The starting design is a 67-residue minibinder that lies against a lipocalin from Paracoccaceae, making contact mainly through its second helix and the flanking loops.

Target sequence: MKNLILSTFLLLTACTPAPQQVPTFRNKTAPITSIALFDATKFSGSWQVVASYQQQLCALDVALVKPDRLNWAEYKCAGSIDRMEALITGPGRFSPEAGLHKAQSHWVMWVDQSYRTAVIGTPGGEFGMILNRGHDIAADRMKAAREILAWNGYDLAALVLREHD

Starting binder sequence: MTVEEVLERAKKRAEKFDAVKFTDYEKFREFIEIYKRANGGMTVLEIVLNYNPVVTEEELEKFEKEE

This is the structural model for those sequences.
């Protein structure tokens, strides 16, 4: 009968699990690129999340407000809006200062020549997304965006496409 | 713009922030092919200007001969 008390005490110590690691969606030994000729003014405006590894974010609104800062508005699929600034740390590289994205360096791995479609990731692979100005992305741009994610080490099997019609 | 001028610009930008370094020519070739398709057939030199990879002049010239 006293043995049940000892088992309960051991279970209480086992009920304090180690902190969970933030999942990564890329092979961190793969190379990662970012665009060097980046126009933050052209990148400003509204973006729809057409594919991502995190499904909470439905849209992003970005505005260049200083040479080193963007306004960064996250439109959650559940309906809430989180507004913050992102620090610009280099061409196509920015770090939101709040929220789930805090202190993670976001790299624009590709944006098309007309700034209609963009691929954003993080070197740690915690985040990744395909952005498009509208809900409907052209099939050839989606194919290109997926190839870019894969070359930059992301696992395409974990990528979730958003439904648009 | 010449190969030498493009590479000099890429080296100067790479001194300011981390740039991708390729471990071998086949990785550089894959990168160029994917990014040319994504960018409406940009030239190799335009891709290097836009993405600032760390490559040797010999590697870039080898790829241009294959084009």
């Amino acid at each position: 009968m006293k043995n049940l008390i000892l088992s309960t005490f051991l279970l209480l110590t086992a009920c304090t699990p180690a902190p969970q690691q933030v999942p990564t969606f890329r092979n961190k030994t793969a190379p990662i690129t970012s665009i060097a000729l980046f126009d933050a003014t052209k990148f400003s405006g509204s973006w729809q999340v057409v594919a991502s590894y995190q499904q909470q974010l439905c849209a992003l609104d970005v505005a260049l407000v200083k040479p080193d800062r963007l306004n960064w508005a996250e439109y959650k699929c559940a309906g809430s809006i989180d507004r913050m600034e992102a620090l610009i740390t280099g061409p196509g590289r920015f770090s939101p200062e709040a929220g789930l994205h805090k202190a993670q360096s976001h790299w624009v791995m590709w944006v098309d020549q007309s700034y209609r479609t963009a691929v954003i990731g993080t070197p740690g692979g915690e985040f990744g997304m395909i952005l498009n100005r509208g809900h409907d992305i052209a099939a050839d741009r989606m194919k290109a965006a997926r190839e870019i994610l894969a070359w930059n080490g992301y696992d395409l099997a974990a990528l979730v496409l958003r439904e648009h019609d | 713009m010449t190969v030498e001028e493009v590479l000099e610009r890429a080296k100067k930008r790479a001194e300011k922030f981390d740039a991708v370094k390729f471990t071998d020519y086949e990785k550089f070739r894959e990168f160029i092919e994917i990014y040319k398709r994504a960018n409406g057939g940009m030239t190799v030199l335009e891709i290097v200007l836009n993405y600032n990879p760390v490559v040797t002049e010999e590697e870039l010239e080898k790829f241009e001969k294959e084009e």

On helix 2, binder F31, I34, Y35 and A38 cover a surface formed by target W110, I148 and W151, while binder R37 pairs with target E147. The preceding loop reaches target P91 and R93, and helix 3 follows the target loop from S34 to L37. All structures and binding effects described here are computed, and experiments might show something different. Each design is built on the best so far, called the working design.

## Design 1: M42Y

Binder M42, in the loop after helix 2, rests against target Q113. The binder bearing M42Y is predicted to engage the target about as tightly as the starting design, which is retained. Tyrosine meets the same glutamine, so its ring seems to add little.

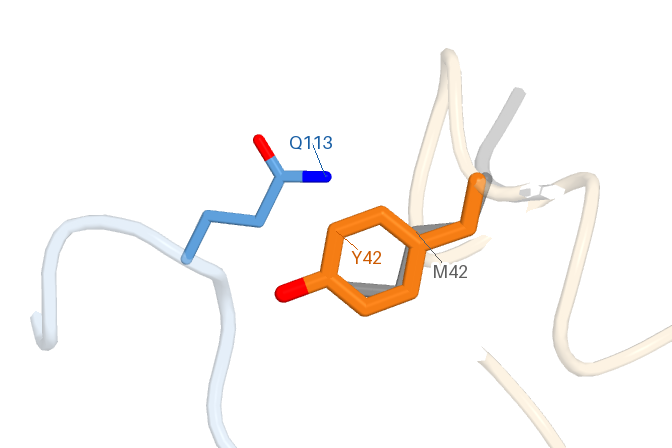
M42Y beside target Q113, with the old side chain in gray, the new one in orange and the target in blue. Throughout, dashed lines are the polar contacts of just the one model drawn; the discussion ignores those that don't recur across predictions.

## Design 2: I34V and L49F

Binder I34 lies against target E147, I148 and W151, while L49 on binder helix 3 only grazes target A36 and L37. Swapped in together, I34V and L49F boost predicted binding, and both are carried forward. Valine keeps the same partners, and phenylalanine settles onto target L37. Binder A38 gains contact with target I148, although binder Y35 loses its hydrogen bond to target T33. Better nonpolar packing may explain the gain, but neither mutation is tested alone.

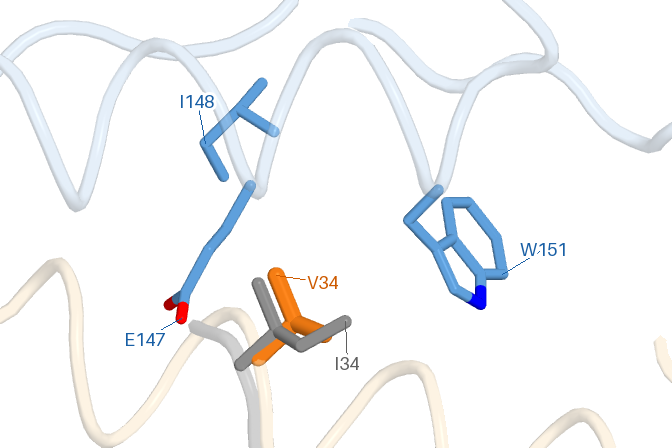
I34V with target E147, I148 and W151.

## Design 3: F17Q and Y35T

Binder loop residue F17 covers target G90 and P91. Binder Y35 touches target T33, W110 and I148 and hydrogen bonds to N152 and the M109 backbone. With F17Q and Y35T in place, the binder is predicted to fall far short of the working design. Glutamine only brushes the target and threonine makes no lasting contact, so either loss could be responsible.

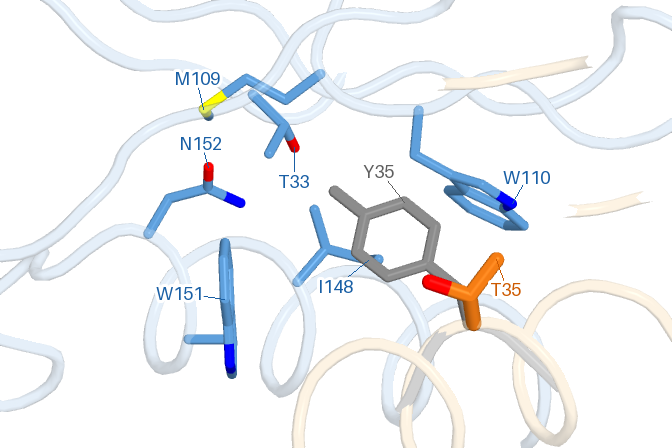
Y35T among target M109, W110, I148 and N152.

## Design 4: D18P and V20P

The backbone of binder D18 hydrogen bonds to target R93, and binder V20 touches target T33. Set against the working design, the D18P and V20P variant shows inferior computed binding. Both interactions survive, so the contacts do not explain the decline. The prolines may restrict this loop unfavorably.

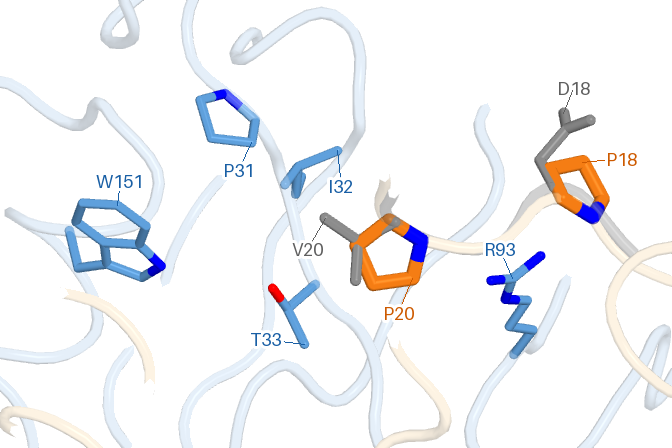
D18P and V20P with target P31, I32, T33, R93 and W151.

## Design 5: F31L and R37Y

Binder F31 leans on target W151, and binder R37 forms a salt bridge with target E147. The binder bearing F31L and R37Y is expected to engage the target far less tightly than the working design. Leucine still reaches target W151, while tyrosine lies along target K143, A144 and E147. Losing the charge pair is a plausible cause, though the smaller side chain at binder position 31 may contribute.

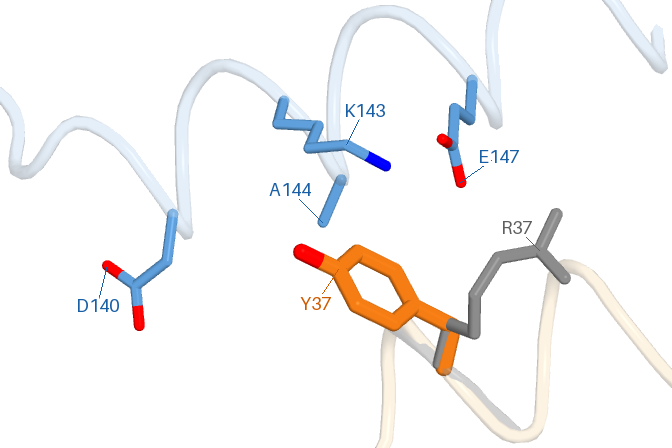
R37Y with target D140, K143, A144 and E147.

## Design 6: F17E and E30K

Binder F17 sits on target G90 and P91, whereas E30 on binder helix 2 scarcely reaches target W151. Introduced into the working design, F17E and E30K impair modelled binding. Lysine now rests on target W151, but glutamate finds no stable partner, probably because a carboxylate suits the glycine and proline surface poorly.

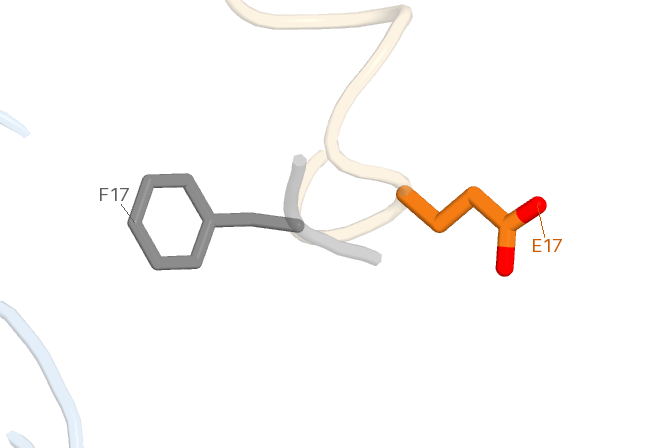
F17E, with the earlier binder overlaid on the new pose and no target residue near enough to draw.

## Design 7: Y35T

Binder Y35, which combines packing against target W110 and I148 with hydrogen bonding, is now mutated alone. With Y35T in place, the binder is predicted to underperform the working design by a wide margin. Threonine holds no steady contact, and binder V34 loses target W151. This mutation thus suffices for a large loss, presumably because threonine is too short to replace either the ring or its hydroxyl.

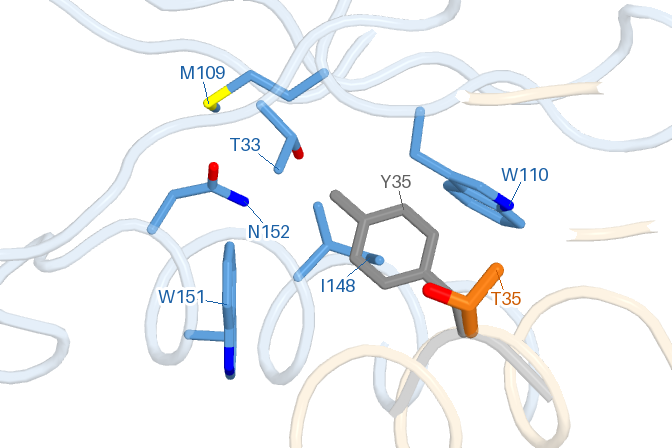
Y35T with target T33, M109, W110, I148, W151 and N152.

## Design 8: F17N

Here the only change is to binder F17, the ring over target G90 and P91. Compared with the working design, the F17N variant is inferior in predicted binding. Asparagine, like glutamine and glutamate, fails to maintain the contact, which suggests that this patch needs a large nonpolar partner.

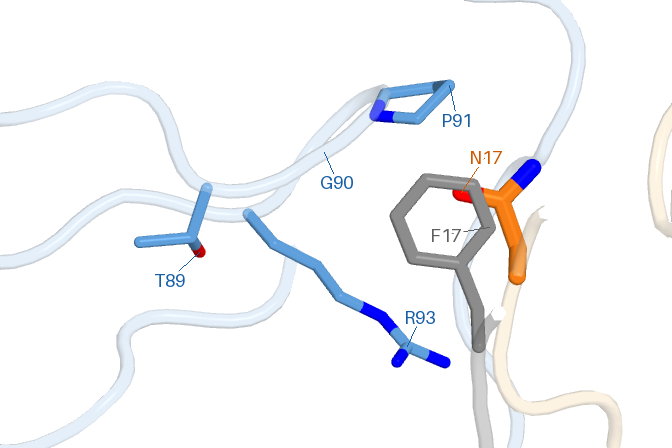
F17N with target T89, G90, P91 and R93.

## Design 9: R13K and E30Y

On helix 1, binder R13 hydrogen bonds to target S34 and touches A36, close to the like charge of target R93. Binder E30 skims target W151. The binder bearing R13K and E30Y is predicted to bind much less tightly than the working design. It cannot be placed reliably on the target, so contacts offer no explanation.

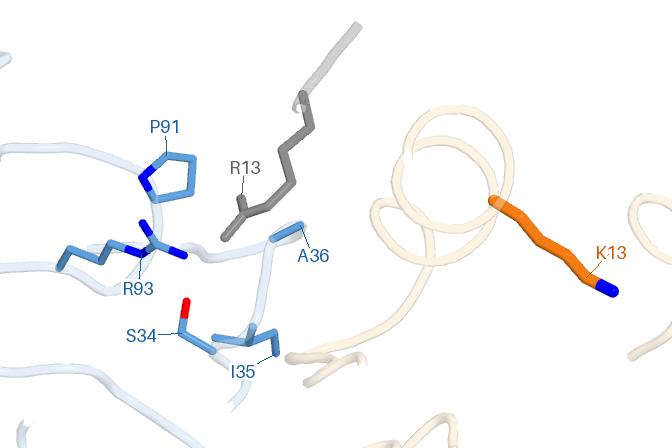
R13K overlaid on the working design's pose, near target S34, A36 and R93.

## Design 10: A38R

Binder A38 nestles against target W110 and I148. Swapped into the working design, A38R severely impairs computed binding. No dependable pose emerges, but a long, charged side chain probably cannot fit where a methyl group meets these nonpolar residues.

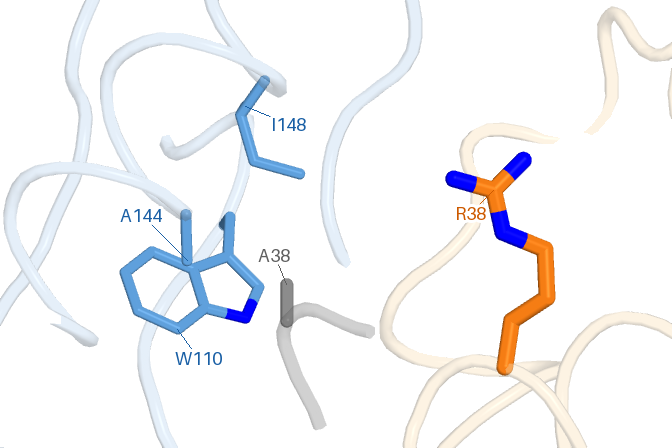
A38R overlaid on the working design's pose, with target W110, A144 and I148.

## Design 11: R13F

Binder R13 contacts target S34 and A36 while holding a positive charge near target R93. With R13F in place, the binder is predicted to outbind the working design, and the mutation is kept. Phenylalanine gives up the hydrogen bond but spans target A36 and P91. The gain likely reflects this broad packing surface, perhaps helped by relief of charge repulsion.

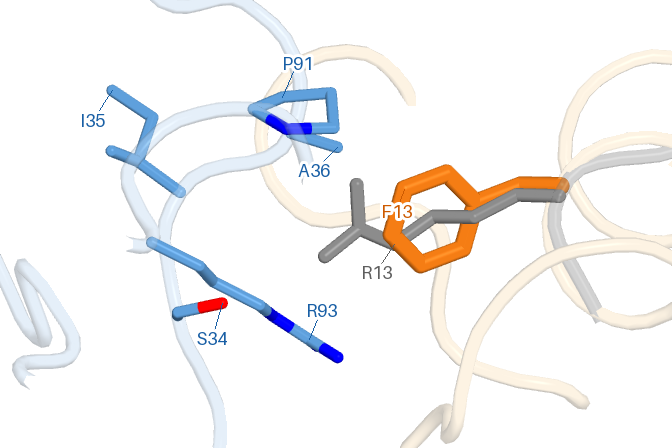
R13F with target S34, A36, P91 and R93.

## Design 12: F31N and V34A

Binder F31 and V34 both touch target W151, and the valine also meets target E147 and I148. Set against the working design, the F31N and V34A variant has far inferior predicted binding. Its placement is uncertain, though both mutations remove nonpolar surface that probably seats helix 2 on the target helix.

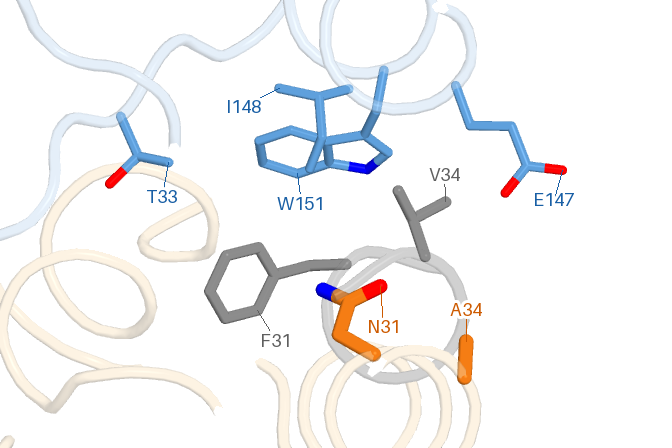
F31N and V34A overlaid on the working design's pose, with target T33, E147, I148 and W151.

## Design 13: D18G and Y51F

Binder D18 bonds through its backbone to target R93, and Y51 on binder helix 3 lies on target S34 and I35. The binder bearing D18G and Y51F is modelled to engage the target far less tightly than the working design. Glycine hardly reaches target R93, which now bonds to the backbone of binder F17. Binder F51 touches target I35 and W110, while binder Y35 loses that tryptophan. A looser loop or the missing hydroxyl could be responsible.

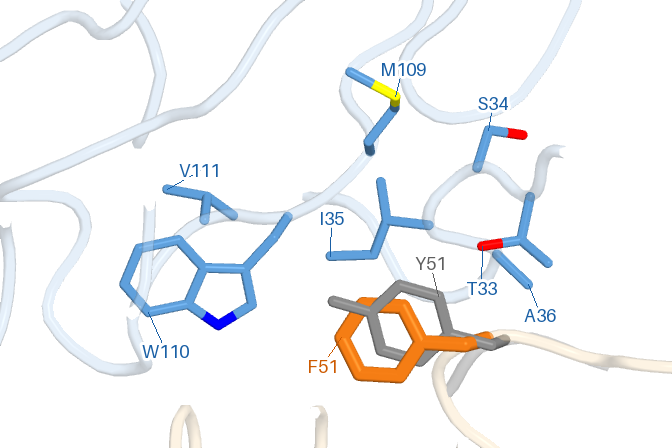
Y51F with target S34, I35, W110 and their neighbors.

## Design 14: F13L

Binder F13 bridges target A36 and P91. Placed in the working design, F13L sharply reduces predicted binding. Leucine only grazes target A36 and misses P91, and binder N52 also loses target A36. Nonpolar character alone seems insufficient here without the reach of the ring.

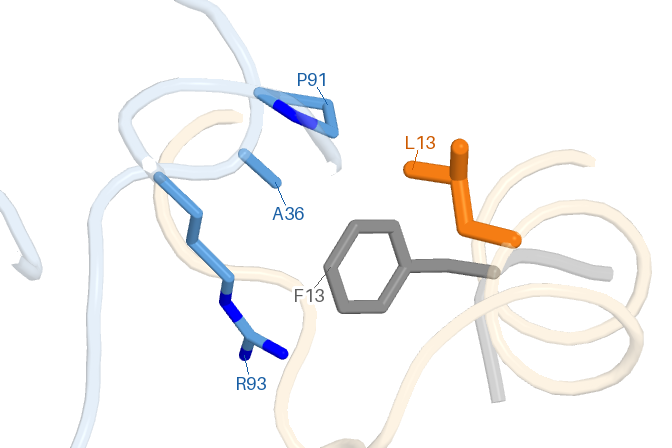
F13L with target A36, P91 and R93.

## Design 15: A38Y and N39W

Binder A38 fits against target W110 and I148, and the adjoining loop residue, binder N39, hydrogen bonds to that tryptophan. With A38Y and N39W in place, the binder is expected to bind far more weakly than the working design. No reliable pose is found. Crowding would agree with the A38R result, although loss of the hydrogen bond may also matter.

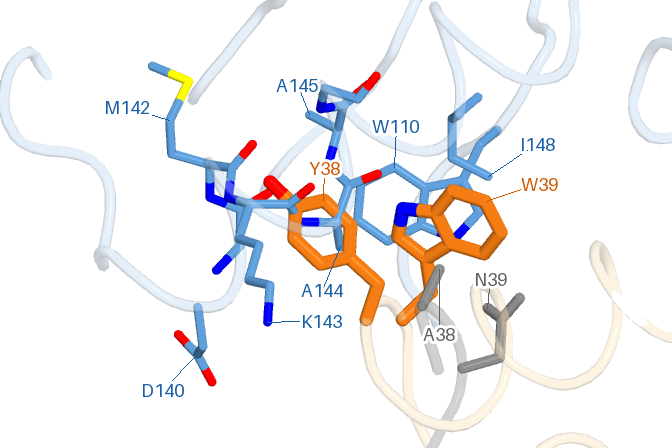
A38Y and N39W overlaid on the working design's pose, with target W110, A144, I148 and nearby residues.

## Design 16: D18E and E30A

Binder D18 holds target R93 through its backbone, while binder E30 has only marginal contact with target W151. Against the working design, the D18E and E30A variant shows superior computed binding, and both mutations are adopted. Glutamate keeps the backbone bond and also reaches target W107, while alanine remains peripheral. The longer side chain may account for the gain, but the two effects are not separated.

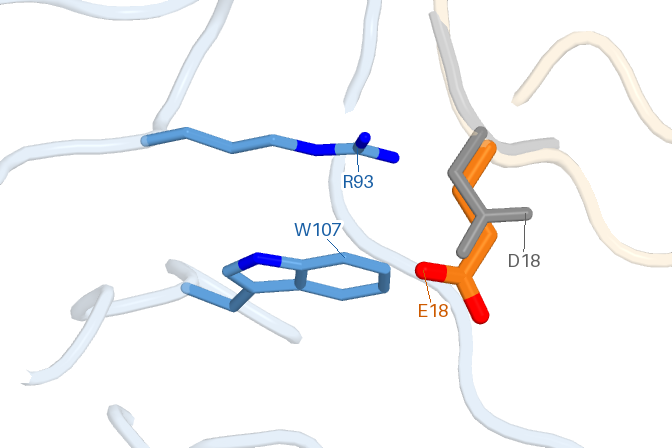
D18E with target R93 and W107.

## Design 17: N52K

Binder N52, in the loop after helix 3, touches target A36. The binder bearing N52K is predicted to hold the target about as tightly as the working design, which stays unchanged. Lysine keeps that contact, suggesting a tolerant position, although binder V20 and Y35 lose their packing against target T33 and W110, respectively.

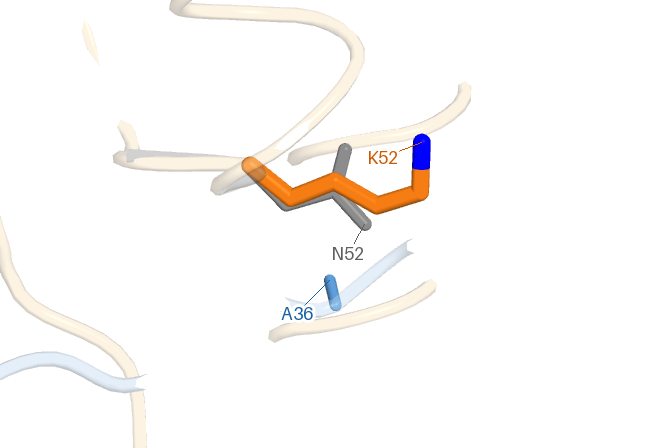
N52K beside target A36.

## Design 18: F13R and M42K

Binder F13 covers target A36 and P91, and binder M42 rests on target Q113. Swapped into the working design, F13R and M42K greatly impair predicted binding. Arginine regains its hydrogen bond to target S34 but again sits near R93, and lysine makes no lasting contact. The reversal of R13F probably contributes, and M42K may add to the loss.

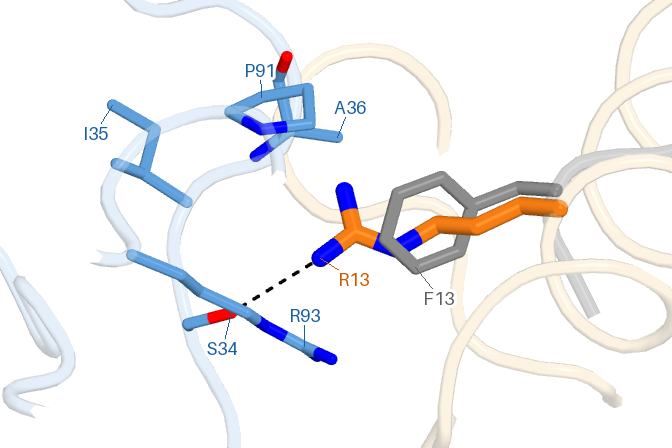
F13R with target S34, A36, P91 and R93.

## The final design and the target's preferences

Design 16 is the best overall. It carries R13F, D18E, E30A, I34V and L49F, and is predicted to bind far better than the starting design, with a confidently modelled interface.

Final binder sequence: MTVEEVLERAKKFAEKFEAVKFTDYEKFRAFIEVYKRANGGMTVLEIVFNYNPVVTEEELEKFEKEE

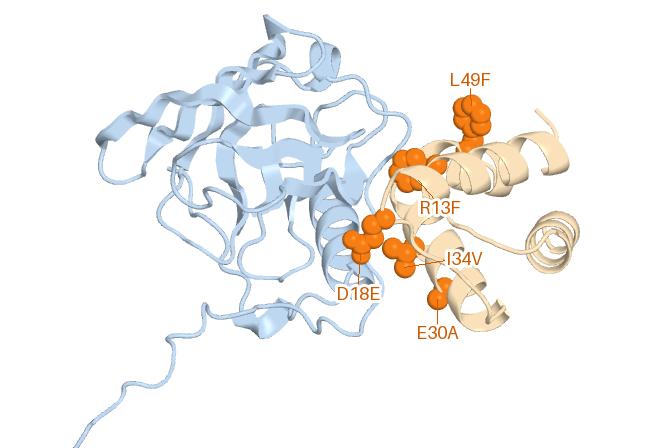
The final complex, with the target in pale blue, the binder in pale orange and side chains that differ from the start as orange spheres.

The predictions favor a binder helix fitted closely to target W110, I148 and W151, with tyrosine at position 35 for packing and hydrogen bonding and a small residue at 38. Paired mutations also suggest keeping nonpolar side chains at binder positions 31 and 34 and arginine at 37, opposite target E147. Around target P91, phenylalanine is favored at both binder positions 13 and 17. Binder E18 and F49 extend the interface to target W107 and L37, though each is supported only as part of a pair. Binder N50 forms backbone hydrogen bonds with target A36 and L37 but is never varied, while binder positions 42 and 52 accept tyrosine and lysine, respectively, without gain.

In the binder, the predictions disfavor bulk at 38, a short side chain at 35, polar residues at 17, and leucine or arginine at 13. Less directly, they also argue against introducing proline or glycine into the loop that meets target R93.